# Side-chain requirements for a minibinder against a Corynebacterium bovis protein

The target is a DUF6457 domain-containing protein from Corynebacterium bovis: MSDSTSGSTSDSTRRKGDIPGSAHAWLDEAASRLGIDPGVQRASVKGVLDLTAAVAHHRSRPAAPVTAFLVGLAAGLDADSAADLREAIDSRIDDLTRLALENADTGTDTDTGTGSDADTDR

The starting design is a 67-residue helical minibinder: SKDKIEKMIRIALKILEAAEDATPEELEELFSEALDEMKKSGISPFVLTAFLYLYLSIIEFFFDDDD

Modelled complex:
Amino acid sequence: MSDSTSGSTSDSTRRKGDIPGSAHAWLDEAASRLGIDPGVQRASVKGVLDLTAAVAHHRSRPAAPVTAFLVGLAAGLDADSAADLREAIDSRIDDLTRLALENADTGTDTDTGTGSDADTDR
Amino acid sequence: SKDKIEKMIRIALKILEAAEDATPEELEELFSEALDEMKKSGISPFVLTAFLYLYLSIIEFFFDDDD
Repeated sequence: MSDSTSGSTSDSTRRKGDIPGSAHAWLDEAASRLGIDPGVQRASVKGVLDLTAAVAHHRSRPAAPVTAFLVGLAAGLDADSAADLREAIDSRIDDLTRLALENADTGTDTDTGTGSDADTDR
Repeated sequence: SKDKIEKMIRIALKILEAAEDATPEELEELFSEALDEMKKSGISPFVLTAFLYLYLSIIEFFFDDDD
């Protein structure tokens, strides 16, 4: 009988939200060793990859990994629970993605002023 | 404490410098060592998420052979 797992499709979009299976396996193991629910980490993977793609395309390729690191750092410092961690991550992704895209249009160097006194990206 | 965060950032920067020449196996070793070192310092596991996302981004941008 045929296997119908094909869903797939447009190939270039896949790179933004899709990582190799071996990377998924390592991320799951690392999260488990840290005591972080792998579901929390997995839920944010696509958002982090979309953010890093926006930074790489509209700002600077080398800044993309640093941005991903800073998201995890800032969110982790704020979180008191796994649910708080997920919300803190998603909020920072939204803020920085908006910032990366806003500067792509014209030479605007100011962030939108949404809630960030810990990160001096102004 | 600030000393722990500064150490974490220094480790992350060393990993970024090494990543250009690292094999995937060397990269996993660098991250495993970083996680172990920072866990011993007592930093919150939630903060160590930063290394997970750094790893994810490096894999996406340095080891993606899907040109």

The site is largely helical and nonpolar. Binder helix 3 runs past target V48, P65, A68 and G72, while helix 1 covers target F69 and L73, and helix 2 meets target W26 and L34. All structures and outcomes here are model predictions, and experiments might show otherwise.

Each round applies its edits to the running best, initially the starting design. Target residues are labelled as such, and all others belong to the binder.

## Helix 3 and its neighbours

Round 1 combines A50S, beside target F69, G72 and L73, with E60K, beside target L49. The variant is predicted to be about equivalent to the running best and is not kept. S50 retains alanine's neighbours, K60 also reaches target T52 and A53, and Y53 and S57 gain hydrogen bonds to target S44 and T52, respectively. Added contacts evidently need not improve a design.

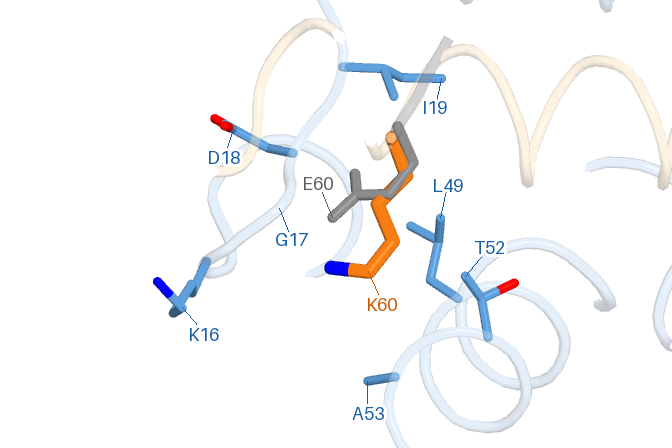
E60K near target L49, T52 and A53, with the old side chain gray, the new one orange and target residues blue. Here and below, any dashes link polar atoms that lie close in one sampled model; a bond that most other predictions lack is treated as absent in the text.

Round 2 makes P45L, Y53V and F61Y. P45 grazes target L34 and I36; Y53 spans target Q41, V48, A68, G72 and I89; and F61 meets target T52, A56 and A64. These edits would seem to leave predicted affinity far lower. No reliable bound arrangement emerges, so contacts cannot identify the cause.

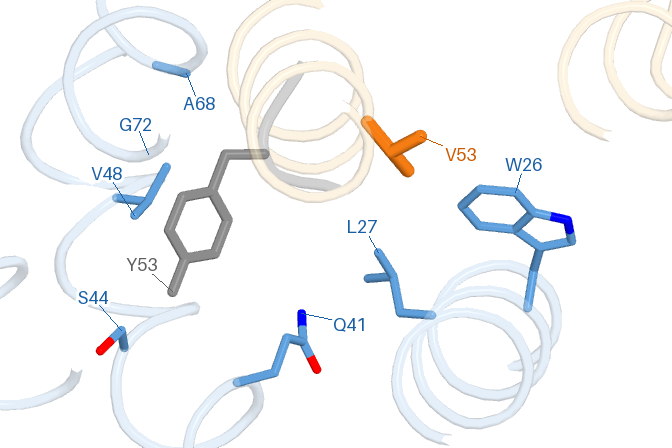
Y53V overlaid on the earlier pose, near target Q41, V48, A68 and G72.

Round 3 introduces L35M, L52K and L56Y. L35 and L52 touch target W26 and L34, L52 also meets target A31, and L56 lies against target L27, V45 and L49. If tested, the variant is expected to fall far behind the running best. Its placement is uncertain; a lysine charge among nonpolar residues and tyrosine's bulk are both possible burdens.

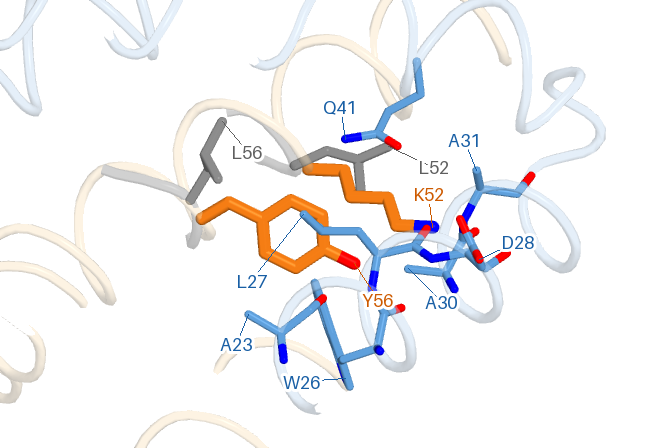
L52K and L56Y overlaid on the earlier pose, near target W26, L27 and A31.

Round 4 pairs V47R, where valine rests on target G76 and L77, with A50L, facing target F69, G72 and L73. Predicted affinity drops sharply, and no dependable pose is found. Glycines let a neighbouring helix approach closely, so either larger side chain may hold the helices apart.

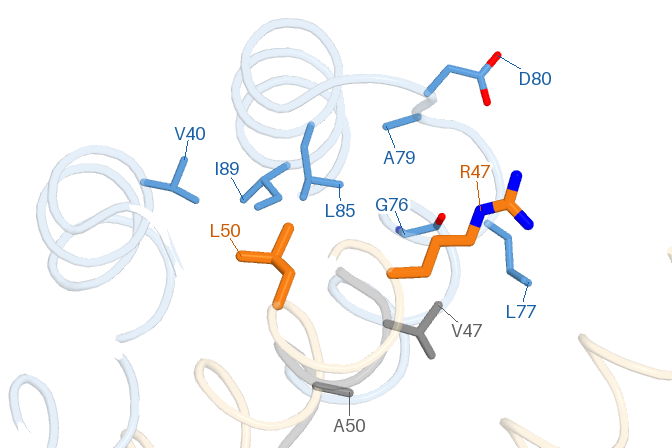
V47R and A50L with target G76, L77, L85 and I89.

In round 5, A50E changes the same alanine, and F51Y adds a hydroxyl to a ring touching target F69. The mutant is expected to bind far less avidly than the running best. Its position is unresolved. Burying glutamate in a close nonpolar contact seems costly, although the edits are not separated.

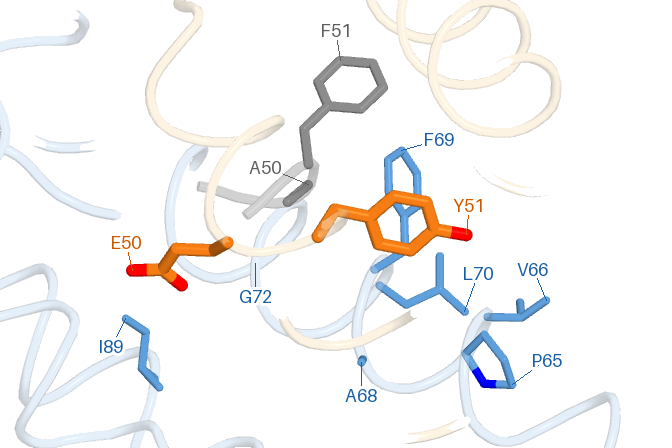
A50E and F51Y overlaid on the earlier pose, near target A68, F69 and G72.

## The flanking helices and the central face

Round 6 makes A12E, S32L and S57G. A12 touches target F69, S32 skims target W26 and R33, and S57 meets target P65. The modelled interface is plausibly less stable. E12 still touches target F69 and L32 settles against target W26, but G57 only brushes target T52 and P65. Glycine's weak helix preference or the new charge may outweigh added contacts from Y53 to target V71 and I58 to target P65.

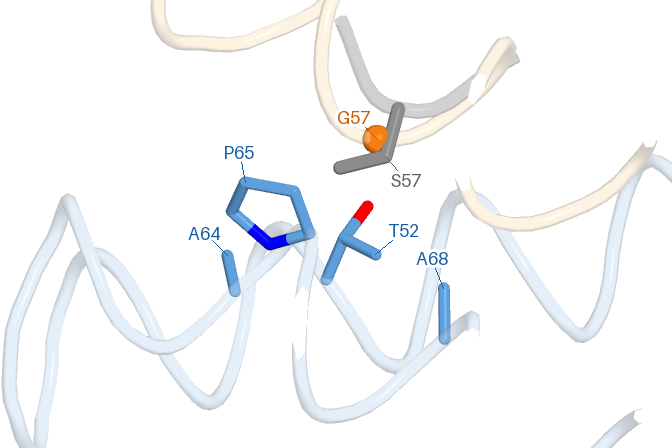
S57G with target T52, A64, P65 and A68.

Round 7 combines K39D, beside target L34, with Y53R, facing target V48 and A68, and Y55M, against target A23, W26 and L27. The prediction is far worse than for the running best, with no settled pose. Removing both rings while bringing a charge into the centre may disrupt nonpolar packing.

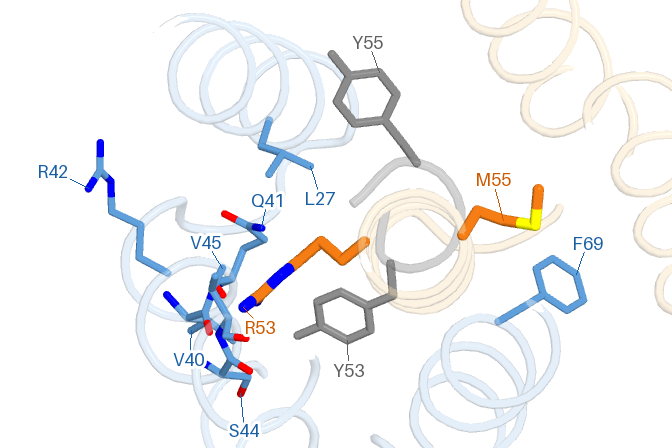
Y53R and Y55M overlaid on the earlier pose, near target L27, Q41, S44 and V45.

Round 8 tries A50L opposite target G72, L52A beside target W26, A31 and L34, and F61Y beside target T52, A56 and A64. It would seem that computed affinity ends up much lower. The binder cannot be placed reliably. Crowding at position 50 and a cavity at 52 are both reasonable suspects.

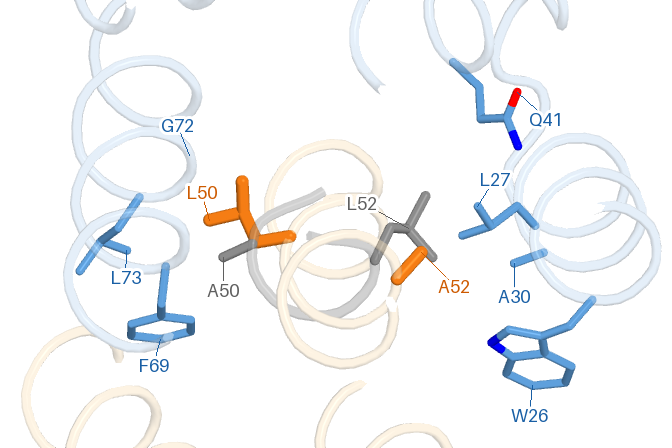
A50L and L52A with target W26, F69, G72 and L73.

Round 9 pairs F31E, which replaces a ring lying on target W26, with F61Y, again beside target T52, A56 and A64. In a test, this pair is predicted to trail the running best by a wide margin. No trustworthy pose results. Glutamate probably covers tryptophan poorly, but F61Y has appeared only in much poorer variants and may share the blame.

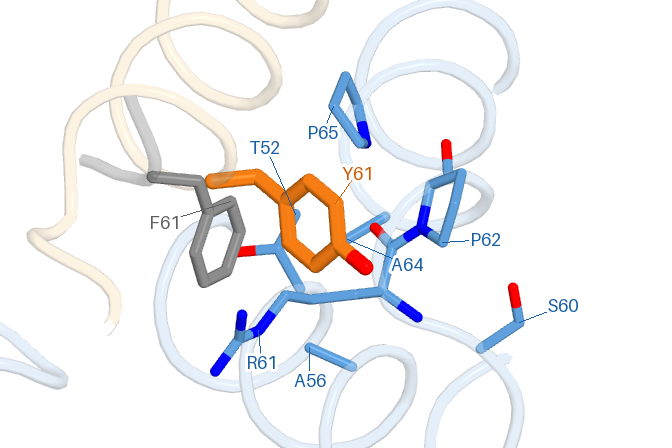
F61Y overlaid on the earlier pose, near target T52, A56, R61 and A64.

Round 10 makes M8E, where methionine covers target F69 and L73, and L48I, beside target L34. Predicted affinity falls steeply, leaving the bound geometry undefined. A charge on that greasy patch seems the likelier cause, though isoleucine's different branching could contribute.

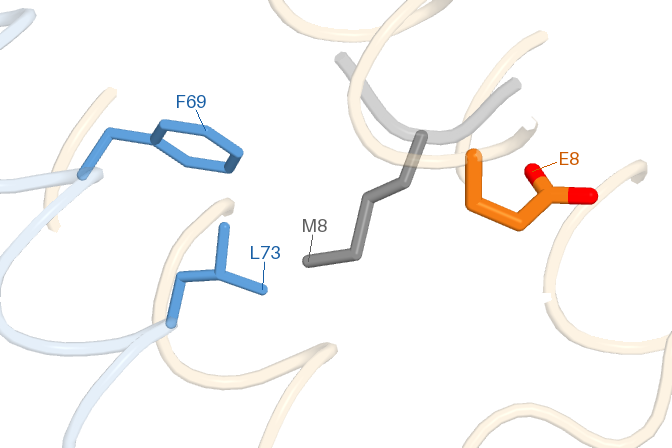
M8E with target F69 and L73.

## Position 53 and the surrounding surface

Round 11 introduces Y53P, removing the ring that spans target Q41, V48, A68, G72 and I89, and D64P, at a loop position with no lasting target contact. The mutant is expected to bind about as well as the running best, which stays in place. P53 keeps only target V48 and A68, and M8 leaves target L73. However, F46 and T49 gain target I36, and T49 also reaches target L85. This repacking may compensate, a surprising result given proline's tendency to disturb helices.

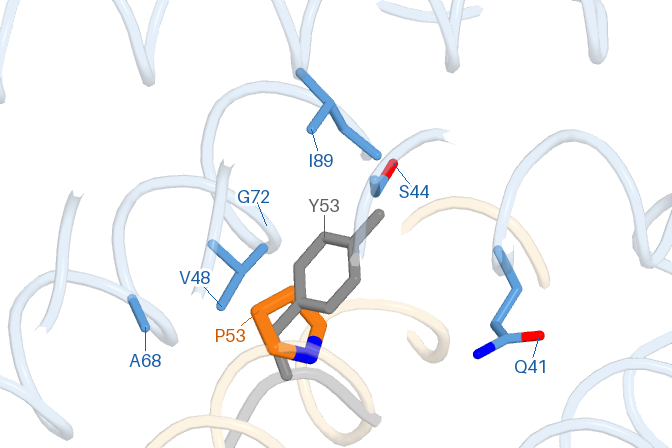
Y53P with target Q41, V48, A68, G72 and I89.

Round 12 combines E28P, beside target W26, with A50I and Y53I, whose original side chains both touch target G72. The predicted interface is much less stable, and no clear pose survives. Since proline is tolerated at 53, ring loss alone is a weak explanation. Bulk at 50 fits the earlier rounds, and P28 may also distort helix 2.

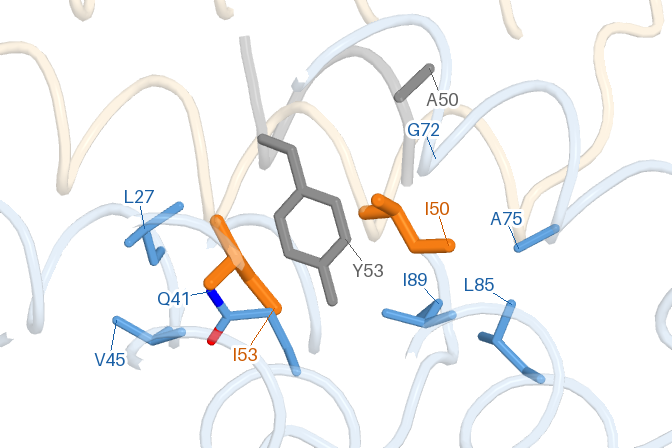
Y53I and A50I overlaid on the earlier pose, near target Q41, G72 and I89.

Round 13 makes Y53F, L56T and D64Q. Y53 occupies the surface around target V48 and A68, L56 touches target L27, V45 and L49, and D64 has no regular partner. The variant is predicted to be better, and it becomes the running best with all three edits.

F53 gives up target Q41 and adds target S44 and V71. T56 meets target I19, V48 and L49, and Q64 hydrogen-bonds to the backbone of target D18. Elsewhere, S57 bonds to target T52, T49 reaches target G72 and I58 reaches target P65, while L52 leaves target W26. Trimming positions 53 and 56 may seat helix 3 more snugly, but no edit can take sole credit.

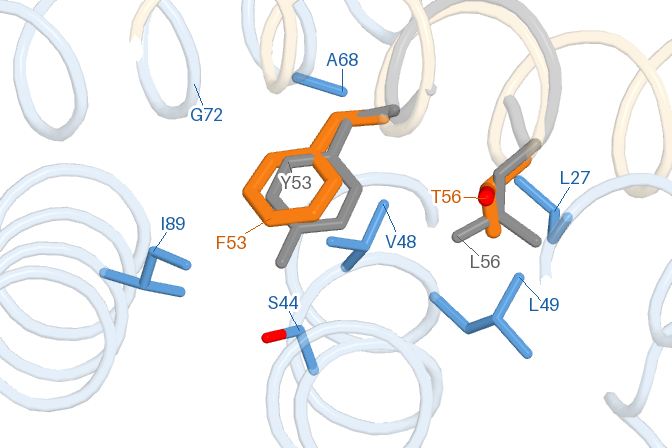
Y53F and L56T with target S44, V48, L49, A68 and G72.

Round 14 tries K39L, Y55R and E60D. K39 lightly touches target R33 and L34, Y55 covers target A23, W26 and L27, and E60 meets target L49. The edits appear to leave predicted affinity far lower. L39 rests on target L34 and D60 keeps target L49, but R55 retains only target W26. F31 loses target W26, T56 loses target V48, and the S57 bond to target T52 disappears. Arginine may be a poor substitute for the ring's broad surface.

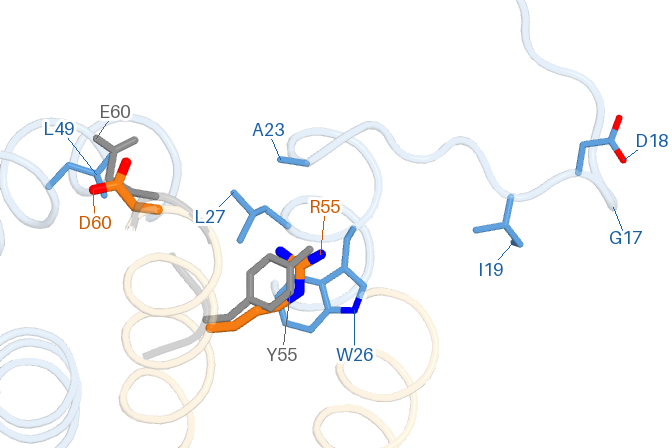
Y55R and E60D with target A23, W26, L27 and L49.

Round 15 combines L48F, beside target L34, F51Y, beside target F69, and F53I, at the central ring contacting target V48 and its neighbours. If tested, the variant is expected to finish well behind the running best. F48 and Y51 keep their partners, whereas I53 loses target S44, V71 and G72. I9 replaces I5 against target L73, T49 leaves target G72, and S57 loses its bond to target T52. Isoleucine's branched shape may fit poorly, consistent with earlier valine and isoleucine variants, although none isolates the effect.

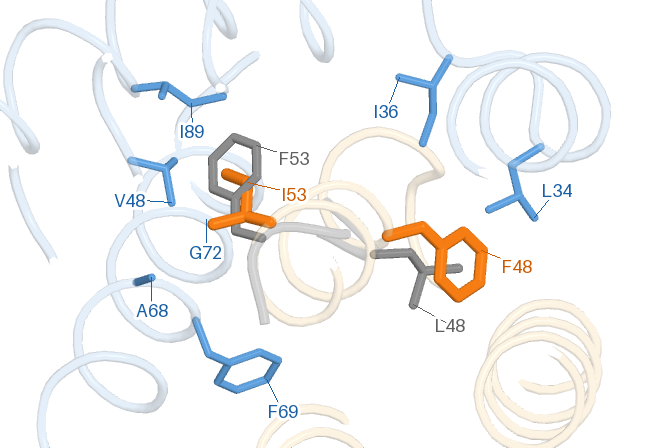
F53I and L48F with target L34, V48, A68 and I89.

## Along helix 3 to the rim

Round 16 introduces P45Y, L54A and Q64V. P45 brushes target L34 and I36, L54 sits against target P65 and F69, and Q64 bonds to the backbone of target D18. Predicted affinity goes down greatly, without a credible pose to inspect. Alanine may leave a hollow, and valine's side chain cannot hydrogen-bond, but the added bulk at 45 could also matter.

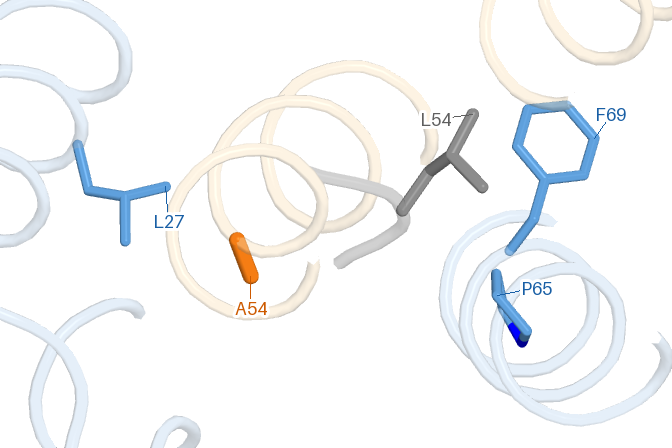
L54A overlaid on the earlier pose, near target L27, P65 and F69.

Round 17 makes A12F and F51Y, both beside target F69, and F61A, whose ring now touches target A56 and R61. The mutant is predicted to bind much as the running best does and is not kept. F12 adds target V66, Y51 keeps target F69, and A61 and F62 meet target P65. S57 bonds to the backbone of target A64 and E60 reaches target T52, but I5 and L16 lose their target contacts. Gains and losses may cancel; in this setting, the ring at 61 appears dispensable and Y51 acceptable.

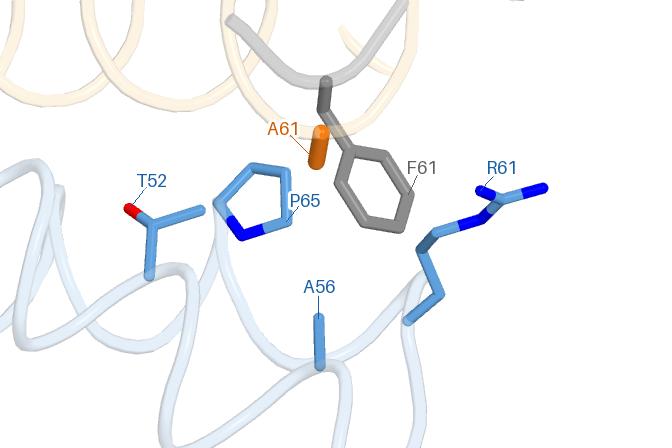
F61A with target T52, A56, R61 and P65.

Round 18 pairs I59R, where isoleucine touches target I19, P20 and A23, with F61V, beside target A56 and R61. The modelled interface is plausibly more stable, and both edits enter the running best. R59 keeps target P20 and A23, while V61 rests against target R61 and hydrogen-bonds to it through its own backbone. S57 gains a bond to the backbone of target A64, E60 reaches target T52 and F46 reaches target A82, though T49 leaves target G72. A smaller residue at 61 may permit a closer approach, since the same S57 and E60 gains accompany F61A, but arginine's share remains unknown.

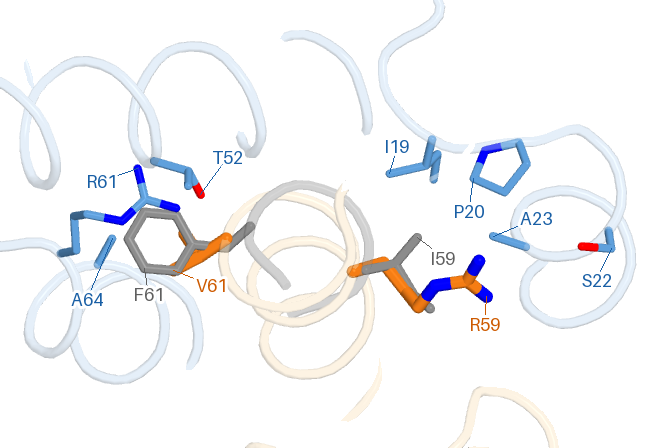
F61V and I59R with target P20, A23, T52, R61 and A64.

Round 19 combines L30N, at a position without sustained target contact, and A50S, against target F69, G72 and L73. The prediction is roughly equivalent to that for the running best, so neither edit is kept. N30 finds no steady partner and S50 preserves alanine's contacts, again suggesting that serine is small enough to fit.

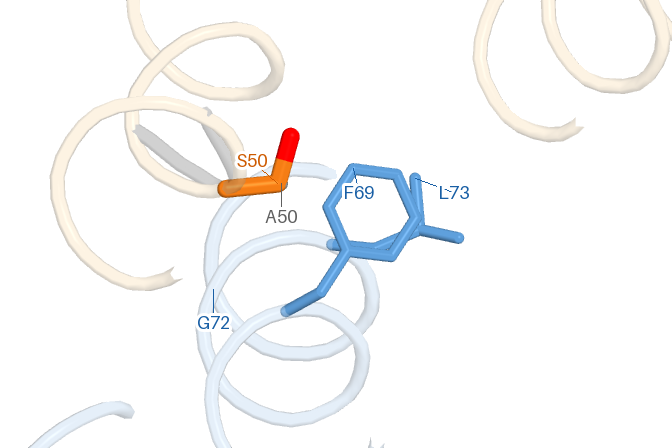
A50S with target F69, G72 and L73.

## The interface as a whole

The overall best carries Y53F, L56T, I59R, F61V and D64Q. It is predicted to bind better than the starting design, and its interface is modelled with confidence, although the Q64 hydrogen bond is no longer among its steady contacts.

Its sequence is: SKDKIEKMIRIALKILEAAEDATPEELEELFSEALDEMKKSGISPFVLTAFLFLYTSIREVFFQDDD

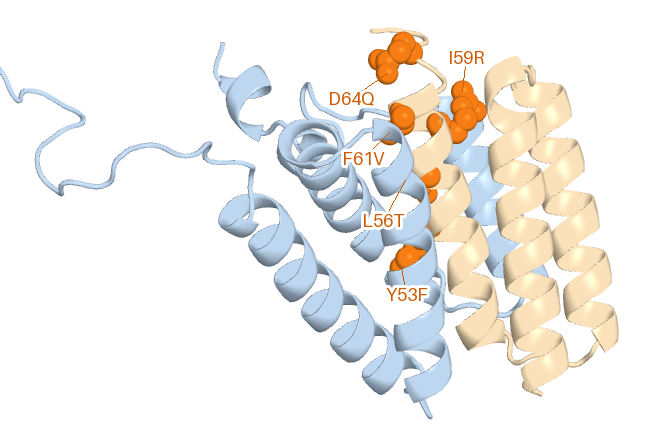
The final complex, with the target pale blue, the binder pale orange and side chains that differ from the start as orange spheres.

The predictions favor a closely seated, mostly nonpolar helix 3. Position 50, opposite target G72, should stay as small as alanine or serine; every variant with leucine, isoleucine or glutamate there fares far worse. The best design places phenylalanine at 53, against target V48, A68 and V71, and threonine at 56. Proline at 53 is tolerated in one combination, whereas valine, isoleucine and arginine occur only in much poorer variants. F46, V47, L48, F51, L52, L54 and Y55 supply the surrounding hydrophobic surface, supported by M8 on target F69 and L73 and by F31 on target W26.

Toward the end of helix 3, the predictions favor serine at 57, hydrogen-bonded to target T52 and A64, and a compact residue such as valine at 61 in preference to tyrosine. Long charged side chains are accommodated at 59 and 60. Charge looks best avoided at 8, 31, 47, 50, 52, 53 and 55, as does shortening L52 or L54 to alanine. Because every round changes several residues, each of these preferences is an inference from combinations.